The site on ATP synthase subunit delta from Gemella posed a problem of mixed chemistry: its helices displayed leucine, isoleucine and phenylalanine among many lysines and glutamates. A binder had to cover the nonpolar patches while leaving the nearby charges either paired or in water.

Target sequence: MSKSILANRIGKTLFNIAKENDVLSLVDNDLTESSKAILKEDSFITLMNNPNISKEKKCQIIDKSFENVNKYVRNAIKILANNLNIKLIEDVVEVFNNMNNIFNNRLVAKVESVYELSDDELSRLATTIKQLFNLDEVAIENVIDESLIGGLKISYNGKVIDASIKGKIQELQQKLATL

Starting minibinder, 71 residues: PEGLSPDELIEWEARNGVPLNPSEEDIAFGRRLDAVMEEIRRYKEENAEAWARMSQAQRIRVYIRALIKLV

In silico complex, binder last:
């Protein structure tokens, strides 16, 4: 099964179960925190991806490591371990978050800039995006990238708006190559 | 392909549960696992203030680091 297909199936099913059982906030938190923990523990990743470790032992370790985590999230972790691809939990989080944001009419955007944007600049940018897309919430993660030379690069929902000076130079170079 | 069945997320343990007649190795592993859980319990008691300040991810990592030693 394709890695993209498996993560999509798990993430969408997890979202639908959490919505049906009115536990979206709990599952969101537990899934996010579990992914953070897993991705920082290389030895756990290696162990869960090892086909020579029995499924029974993996499941027992997961049951105890995640005993205070929602059972649906814990079961998703077991499915990923049994498919020998525990790092897909990162993709599961992304799928779940996208569906949860759509459900809440919310957008989360990464904004790359040469300098740290002020609180006022971030607030105005968030307001502009909110109005442009008719959203209830917009959250901005500001990330510094001095290689942009200037301007902004905005990423959301797998799309990119590149309004950086670096991007404009590259666009112009590309146009000159086709003339 | 089609989506993952909700039953797999809800009832996963029922389909992939531990055998009813465990071997000596299974019993020994269970005892080692219980011993690690007792170590974690003591850690939490001895470090209650630090534990209370931990994020959920940090708490999960404590469990992970202790339990991966079993294998």
């Amino acid at each position: 099964m394709s890695k993209s297909i498996l993560a999509n199936r798990i993430g969408k099913t997890l979202f639908n179960i959490a919505k049906e059982n009115d536990v979206l906030s709990l599952v969101d938190n537990d899934l996010t925190e579990s992914s953070k923990a897993i991705l920082k523990e290389d030895s756990f990743i290696t162990l869960m991806n090892n086909p020579n470790i029995s499924k029974e032992k993996k499941c027992q370790i997961i049951d105890k490591s995640f005993e205070n985590v929602n059972k649906y999230v814990r079961n998703a972790i077991k499915i990923l371990a049994n498919n020998l691809n525990i790092k897909l939990i990162e993709d599961v989080v992304e799928v779940f978050n996208n569906m949860n944001n759509i459900f809440n009419n919310r957008l989360v955007a990464k904004v790359e800039s040469v300098y740290e944007l002020s609180d006022d600049e971030l607030s105005r940018l968030a307001t502009t995006i909110k109005q442009l897309f008719n959203l209830d919430e917009v959250a901005i993660e500001n990330v510094i990238d001095e290689s942009l030379i200037g301007g902004l690069k905005i990423s959301y929902n797998g799309k990119v708006i590149d309004a950086s000076i670096k991007g404009k130079i590259q666009e112009l170079q590309q146009k000159l190559a086709t003339l | 392909p089609e989506g993952l069945s909700p039953d797999e997320l809800i009832e996963w343990e029922a389909r992939n549960g531990v055998p009813l007649n465990p071997s000596e190795e299974d019993i020994a592993f269970g005892r080692r696992l219980d011993a690690v859980m007792e170590e974690i319990r003591r850690y939490k008691e001895e470090n209650a203030e630090a534990w209370a300040r931990m994020s959920q991810a940090q708490r999960i990592r404590v469990y992970i680091r202790a339990l991966i030693k079993l294998v």

All structures, contacts and outcomes below were computed from predictions of the interface, and none was measured. Substitutions always refer to the binder, and the target's residues are marked as such.

## Trial 1: E2D and A57S

Against the starting design, E2D with A57S was predicted to be about equivalent. A57, in helix 4, lay against target E33 and hydrogen-bonded to it through the backbone. Serine kept both contacts, added a side-chain hydrogen bond to that glutamate and reached target A37. Loop position 2 still only grazed the target. Neither substitution was kept.

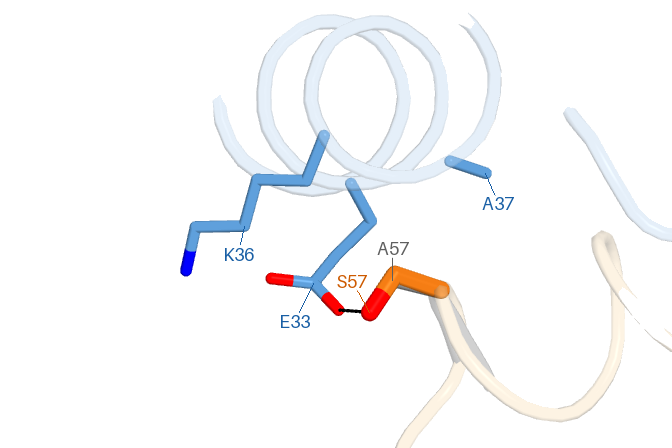
A57S beside target E33, K36 and A37, with the old side chain gray, the new one orange and target residues blue. The close-ups each come from a single predicted structure, whose polar contacts are dashed; the text counts only contacts that most of the models share.

## Trial 2: E2T and A57T

Per the model, E2T with A57T probably left recognition of the target intact. T57 hydrogen-bonded to both the side chain and backbone of target E33 and rested on target K36 and A37, while T2 merely brushed target R9. As with serine, the new bonds may only have replaced bonds to water. The starting design stayed.

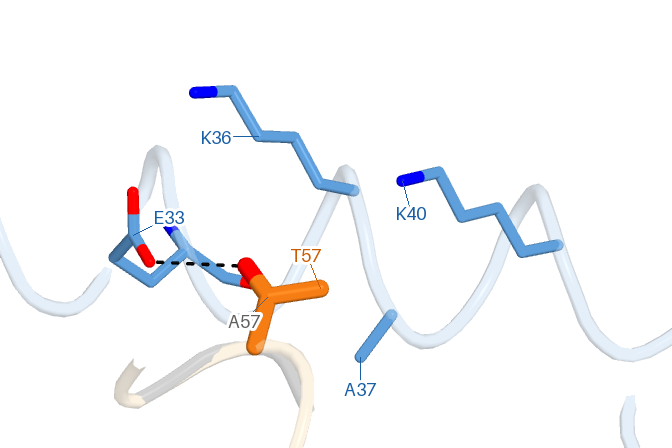
A57T with target E33, K36, A37 and K40.

## Trial 3: E13N and Q56R

Were the binder to take on E13N and Q56R, the expected result would be no real change in binding. In helix 4, position 56 traded hydrogen bonds to target N29 and D30 for a salt bridge to target D30 and a bond to the backbone of target N68, apparently an even exchange. N13, in helix 1, settled against target N75. The pair was dropped.

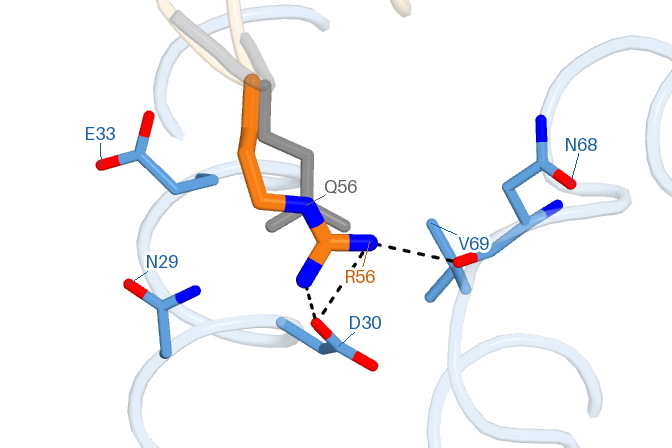
Q56R with target N29, D30, E33, N68 and V69.

## Trial 4: E2H and R65N

For E2H with R65N, the predicted outcome was essentially unchanged affinity. R65, in helix 4, had formed a salt bridge with target E41, and the shorter, neutral asparagine made a hydrogen bond instead. Binder R61 also paired with that glutamate, which may have made a second charge dispensable. H2 only skimmed target K12, and neither substitution was retained.

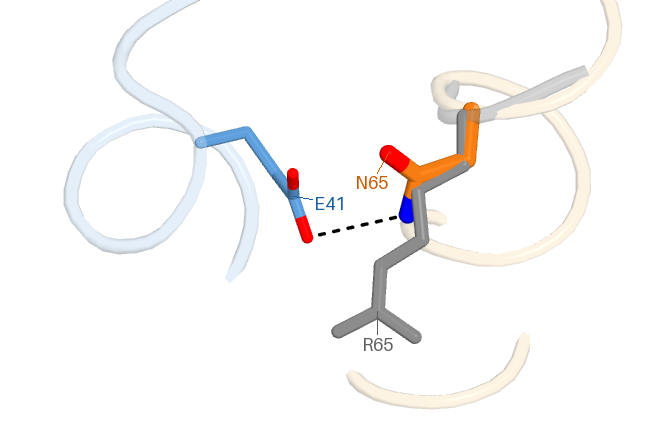
R65N with target E41.

## Trial 5: E2K and I10R

Compared with the best design so far, E2K with I10R was computed to be about level. In helix 1, I10 had made only glancing contacts, whereas arginine lay along target I17 and formed a salt bridge with target E20. However, binder P6 lost its contact with target I17, possibly offsetting the gain, and K2 found no steady partner. The pair was set aside.

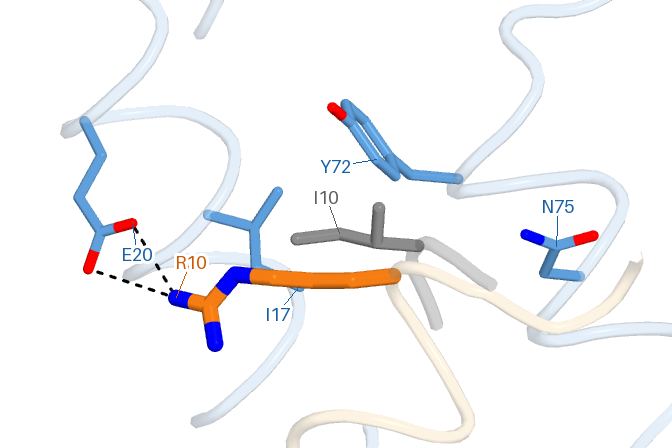
I10R with target I17, E20, Y72 and N75.

## Trial 6: I64K and L67A

The model indicated that I64K with L67A probably impaired recognition severely. In helix 4, I64 had packed against target E41 and F44, and L67 against target K64 and S65. The variant could not be placed reliably, so its contacts were unknown, and it was rejected. Burying a charge near phenylalanine and removing most of a leucine were both plausible costs, but the trial did not separate them.

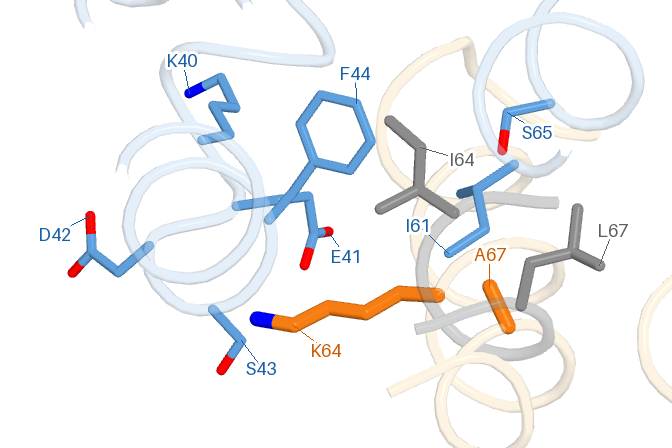
I64K and L67A, with the variant laid onto the earlier design's pose, near target K40, E41, D42, S43, F44, I61 and S65.

## Trial 7: P1N and S5T

Taking on P1N and S5T was expected to leave binding much as it was. Both positions lay in the N-terminal loop, and neither held a lasting target contact before or after, so the new polar groups presumably faced water. Binder P6 again slipped off target I17. Neither substitution was carried forward.

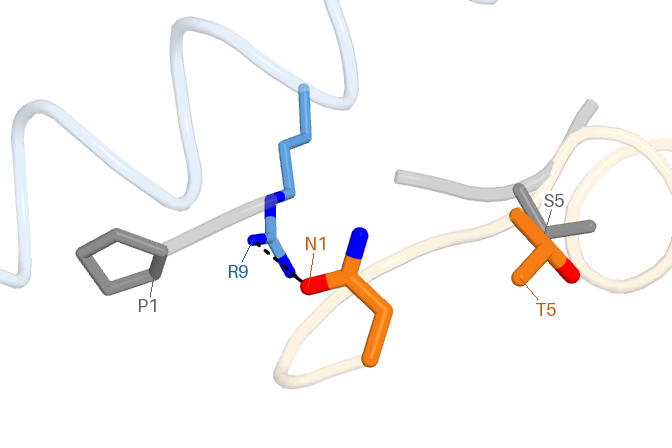
P1N and S5T near target R9, with the old binder laid onto the new pose.

## Trial 8: P1T and E8L

The prediction for P1T with E8L was no appreciable change in affinity. Replacing an acid with leucine in helix 1 was a large chemical change, but positions 1 and 8 made no steady target contact in either design. The added nonpolar surface apparently had nothing to cover, and the pair was not kept.

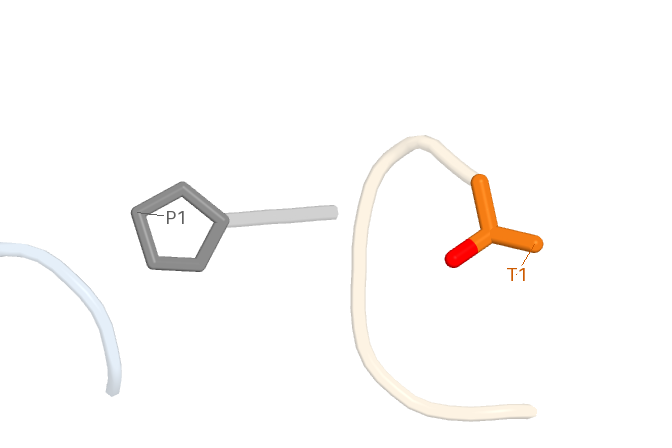
P1T, with the old binder laid onto the new pose and no target residue close enough to draw.

## Trial 9: P1I and Y63M

P1I with Y63M was modelled as roughly equal to the best design so far. Y63, in helix 4, had rested on target S65 and E67 and hydrogen-bonded to the latter, while methionine kept only the serine contact. Other gains may have compensated: binder K44 and E13 formed salt bridges with target E67 and R74 respectively, and the I1 backbone bonded to target R9. The starting design remained.

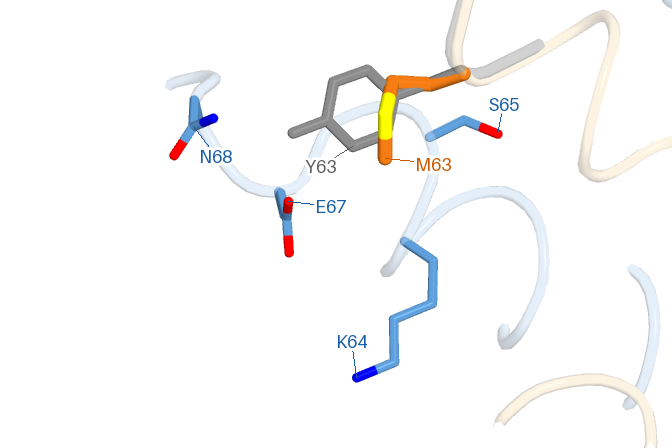
Y63M with target K64, S65, E67 and N68.

## Trial 10: L4Y and I64Q

According to the model, L4Y with I64Q probably impaired recognition. Q64 still touched target E41 and F44 and added target A37, but a polar amide may have been costly to bury there. In the loop, Y4 packed against target L6 and I79, and its backbone bond moved from target T13 to R9. Either substitution could have caused the loss, and both were discarded.

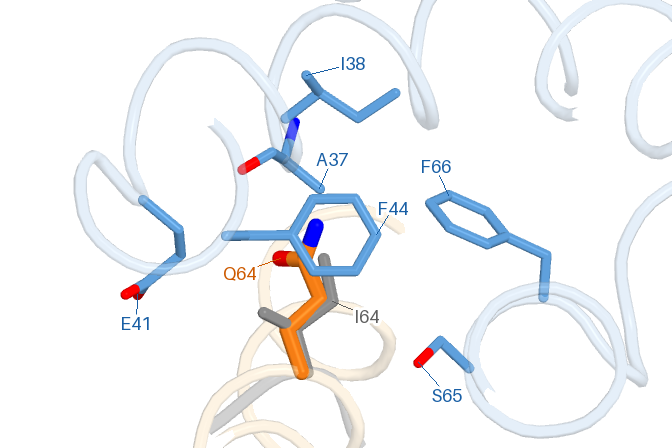
I64Q with target A37, I38, E41, F44, S65 and F66.

## Trial 11: P1M and L9I

Were P1M and L9I adopted, predicted binding would hardly change. L9, in helix 1, had touched target T13 and I17. Isoleucine also reached target I10, L14 and Y72, with a backbone bond to target N75, while binder P6 left target I17 and binder M1 stayed free. The contacts did not explain why broader packing brought no gain. The pair was dropped.

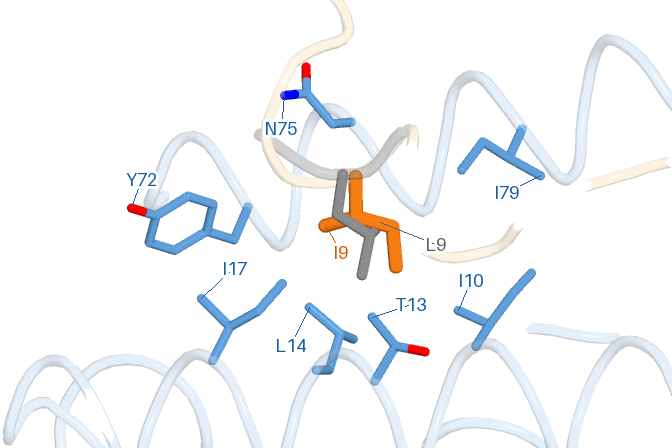
L9I with target I10, T13, L14, I17, Y72, N75 and I79.

## Trial 12: P1L and L33Y

For P1L with L33Y, the predicted outcome was a large loss of affinity. L33, in helix 2, had sat against target Q60 and K64, but tyrosine scarcely reached the lysine. The binder shifted, separating its F29 from target I61 and its I68 from target S43. Position 1 made no steady contact and had tolerated other changes, so a poorly fitting ring seemed the likelier cause, although L33Y was never tested alone. The variant was rejected.

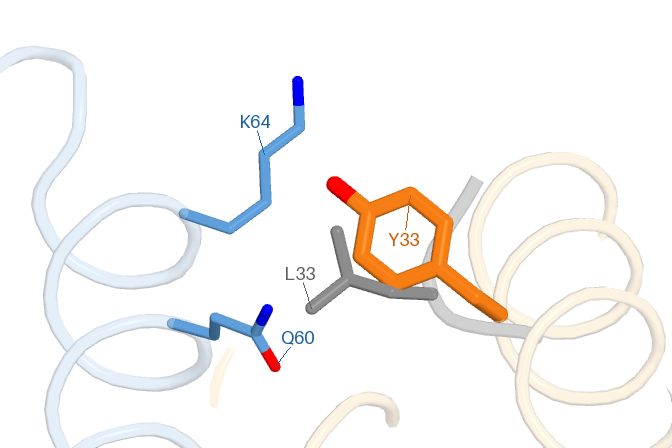
L33Y with target Q60 and K64.

## Trial 13: L9F and P19R

Against the best design so far, L9F with P19R was predicted to be better. F9 kept the contact with target T13 and exchanged target I17 for R9, a side chain that aromatic rings can pack well against. In the loop, P19 had only grazed target E56, whereas R19 made a backbone hydrogen bond to it, and the backbone of binder N16 bonded to target K55. Removing proline may have helped by freeing the loop and restoring an amide hydrogen. The two effects were not separated, and both substitutions were carried forward.

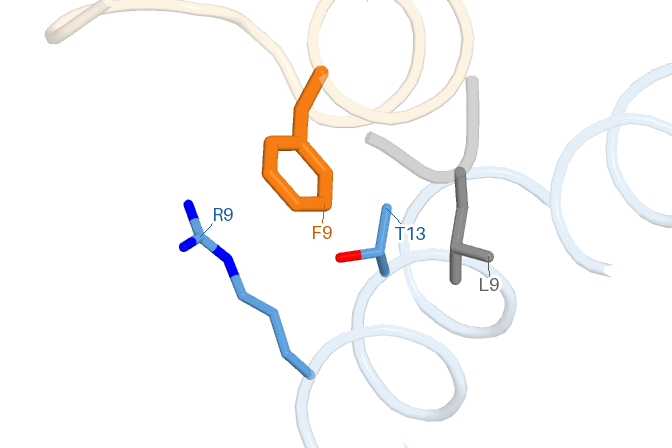
L9F with target R9 and T13, the old binder laid onto the new pose.

## Trial 14: F9T and R61Y

Per the model, F9T with R61Y probably weakened recognition. The small threonine held no steady target contact. In helix 4, Y61 replaced a salt bridge to target E41 with a hydrogen bond and no longer reached target A37. Either loss could have mattered, and the trial 13 design stayed.

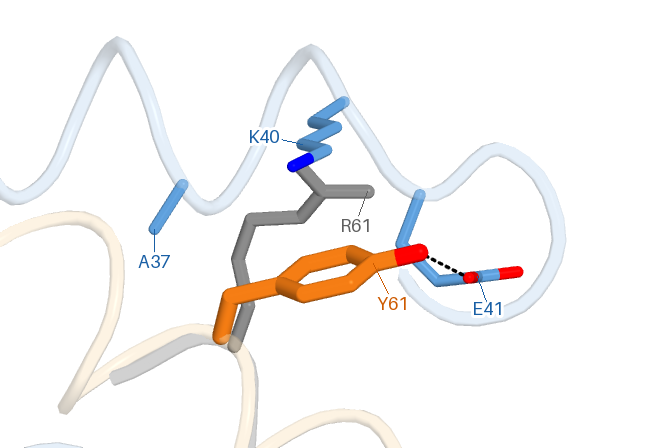
R61Y with target A37, K40 and E41.

## Trial 15: V18I and R32Q

Adding V18I and R32Q was expected to make little difference to binding. The larger loop residue I18 extended its packing from target K55 to E56 and C59, but binder N16 lost its backbone bond to that lysine, perhaps cancelling the benefit. Position 32, in helix 2, had no steady target partner either way. The pair was not kept.

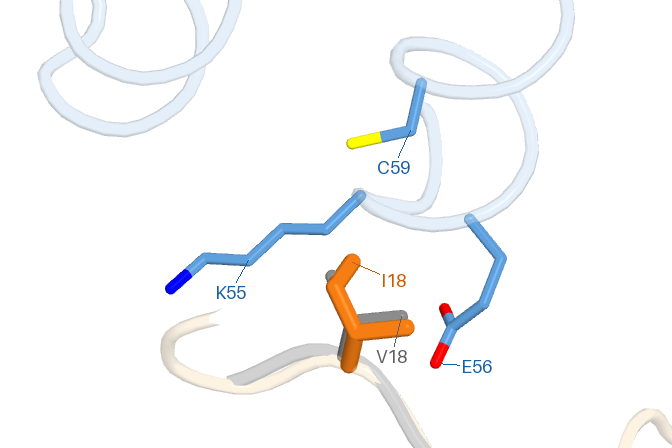
V18I with target K55, E56 and C59.

## Trial 16: E13Q and R65Q

For E13Q with R65Q, computed affinity stayed about the same. Position 13 rested on target I79 with or without its charge. Q65 replaced the salt bridge to target E41 with a hydrogen bond, again suggesting that a neutral amide sufficed there. Binder N16 lost its bond to target K55, and neither substitution was retained.

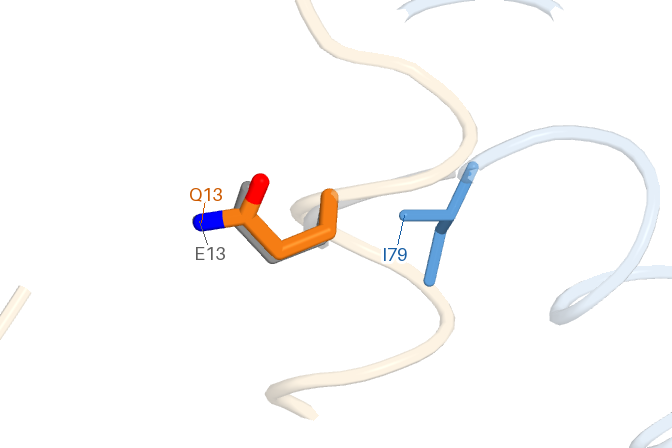
E13Q with target I79.

## Trial 17: A14L and V18I

Relative to the best design so far, A14L with V18I was predicted to bind better. In helix 1, A14 had touched target N75 and K78. In a shifted pose, leucine covered a largely nonpolar patch of target I10, T13, I17, A76 and I79, with a backbone bond to target N75. Position 18 moved from target K55 to K78, I79 and N82, and binder D7 gained a salt bridge with target R9, while F9 left target T13. V18I had brought no gain alongside R32Q, so leucine burial was a plausible explanation, but the two may have acted together. Both were kept.

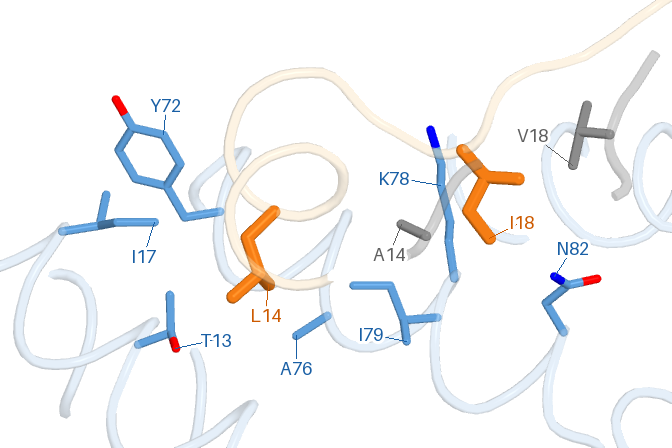
A14L and V18I with target T13, I17, Y72, A76, K78, I79 and N82, the old binder laid onto the new pose.

## The final design and what the predictions favored

The best design overall carried L9F, A14L, V18I and P19R. It was predicted to bind far better than the start, with a confidently modelled interface.

Final sequence: PEGLSPDEFIEWELRNGIRLNPSEEDIAFGRRLDAVMEEIRRYKEENAEAWARMSQAQRIRVYIRALIKLV

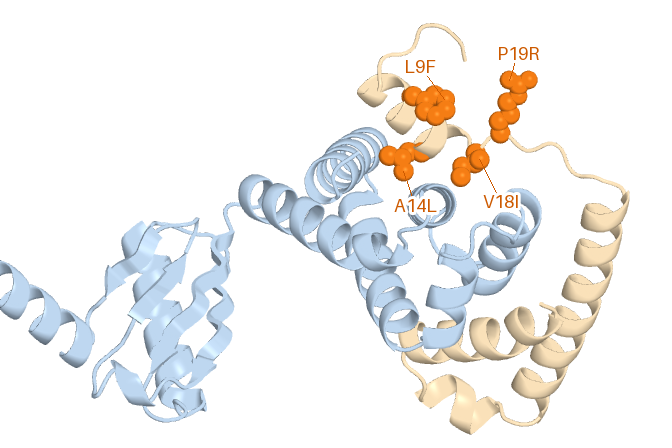
The final complex, with the target pale blue, the binder pale orange and side chains that differ from the start as orange spheres.

The predictions favored aliphatic side chains spread over three binder helices: L14 on the patch around target I10 and I79, L33 against target Q60, I61 and K64, and I64 and L67 near target F44 and S65 respectively. Binder F29, I60 and I68 added packing but were never varied. Around this core, the favored design paired its D7, R15, E25, D34 and R61 with opposite charges and laid the loop at positions 18 to 21 along the target, with arginine replacing proline at 19. F9 arrived in an improving pair but was not among the final contacts.

Binder positions 56, 57 and 65 accepted other hydrogen-bonding side chains, and varying positions 1 and 2 offered no predicted gain. Although every substitution was tested in a pair, the predictions argued against a polar or charged residue at 64, a bulky ring at 33, a shortened side chain at 67, and giving up the charge at 61 together with the large side chain at 9.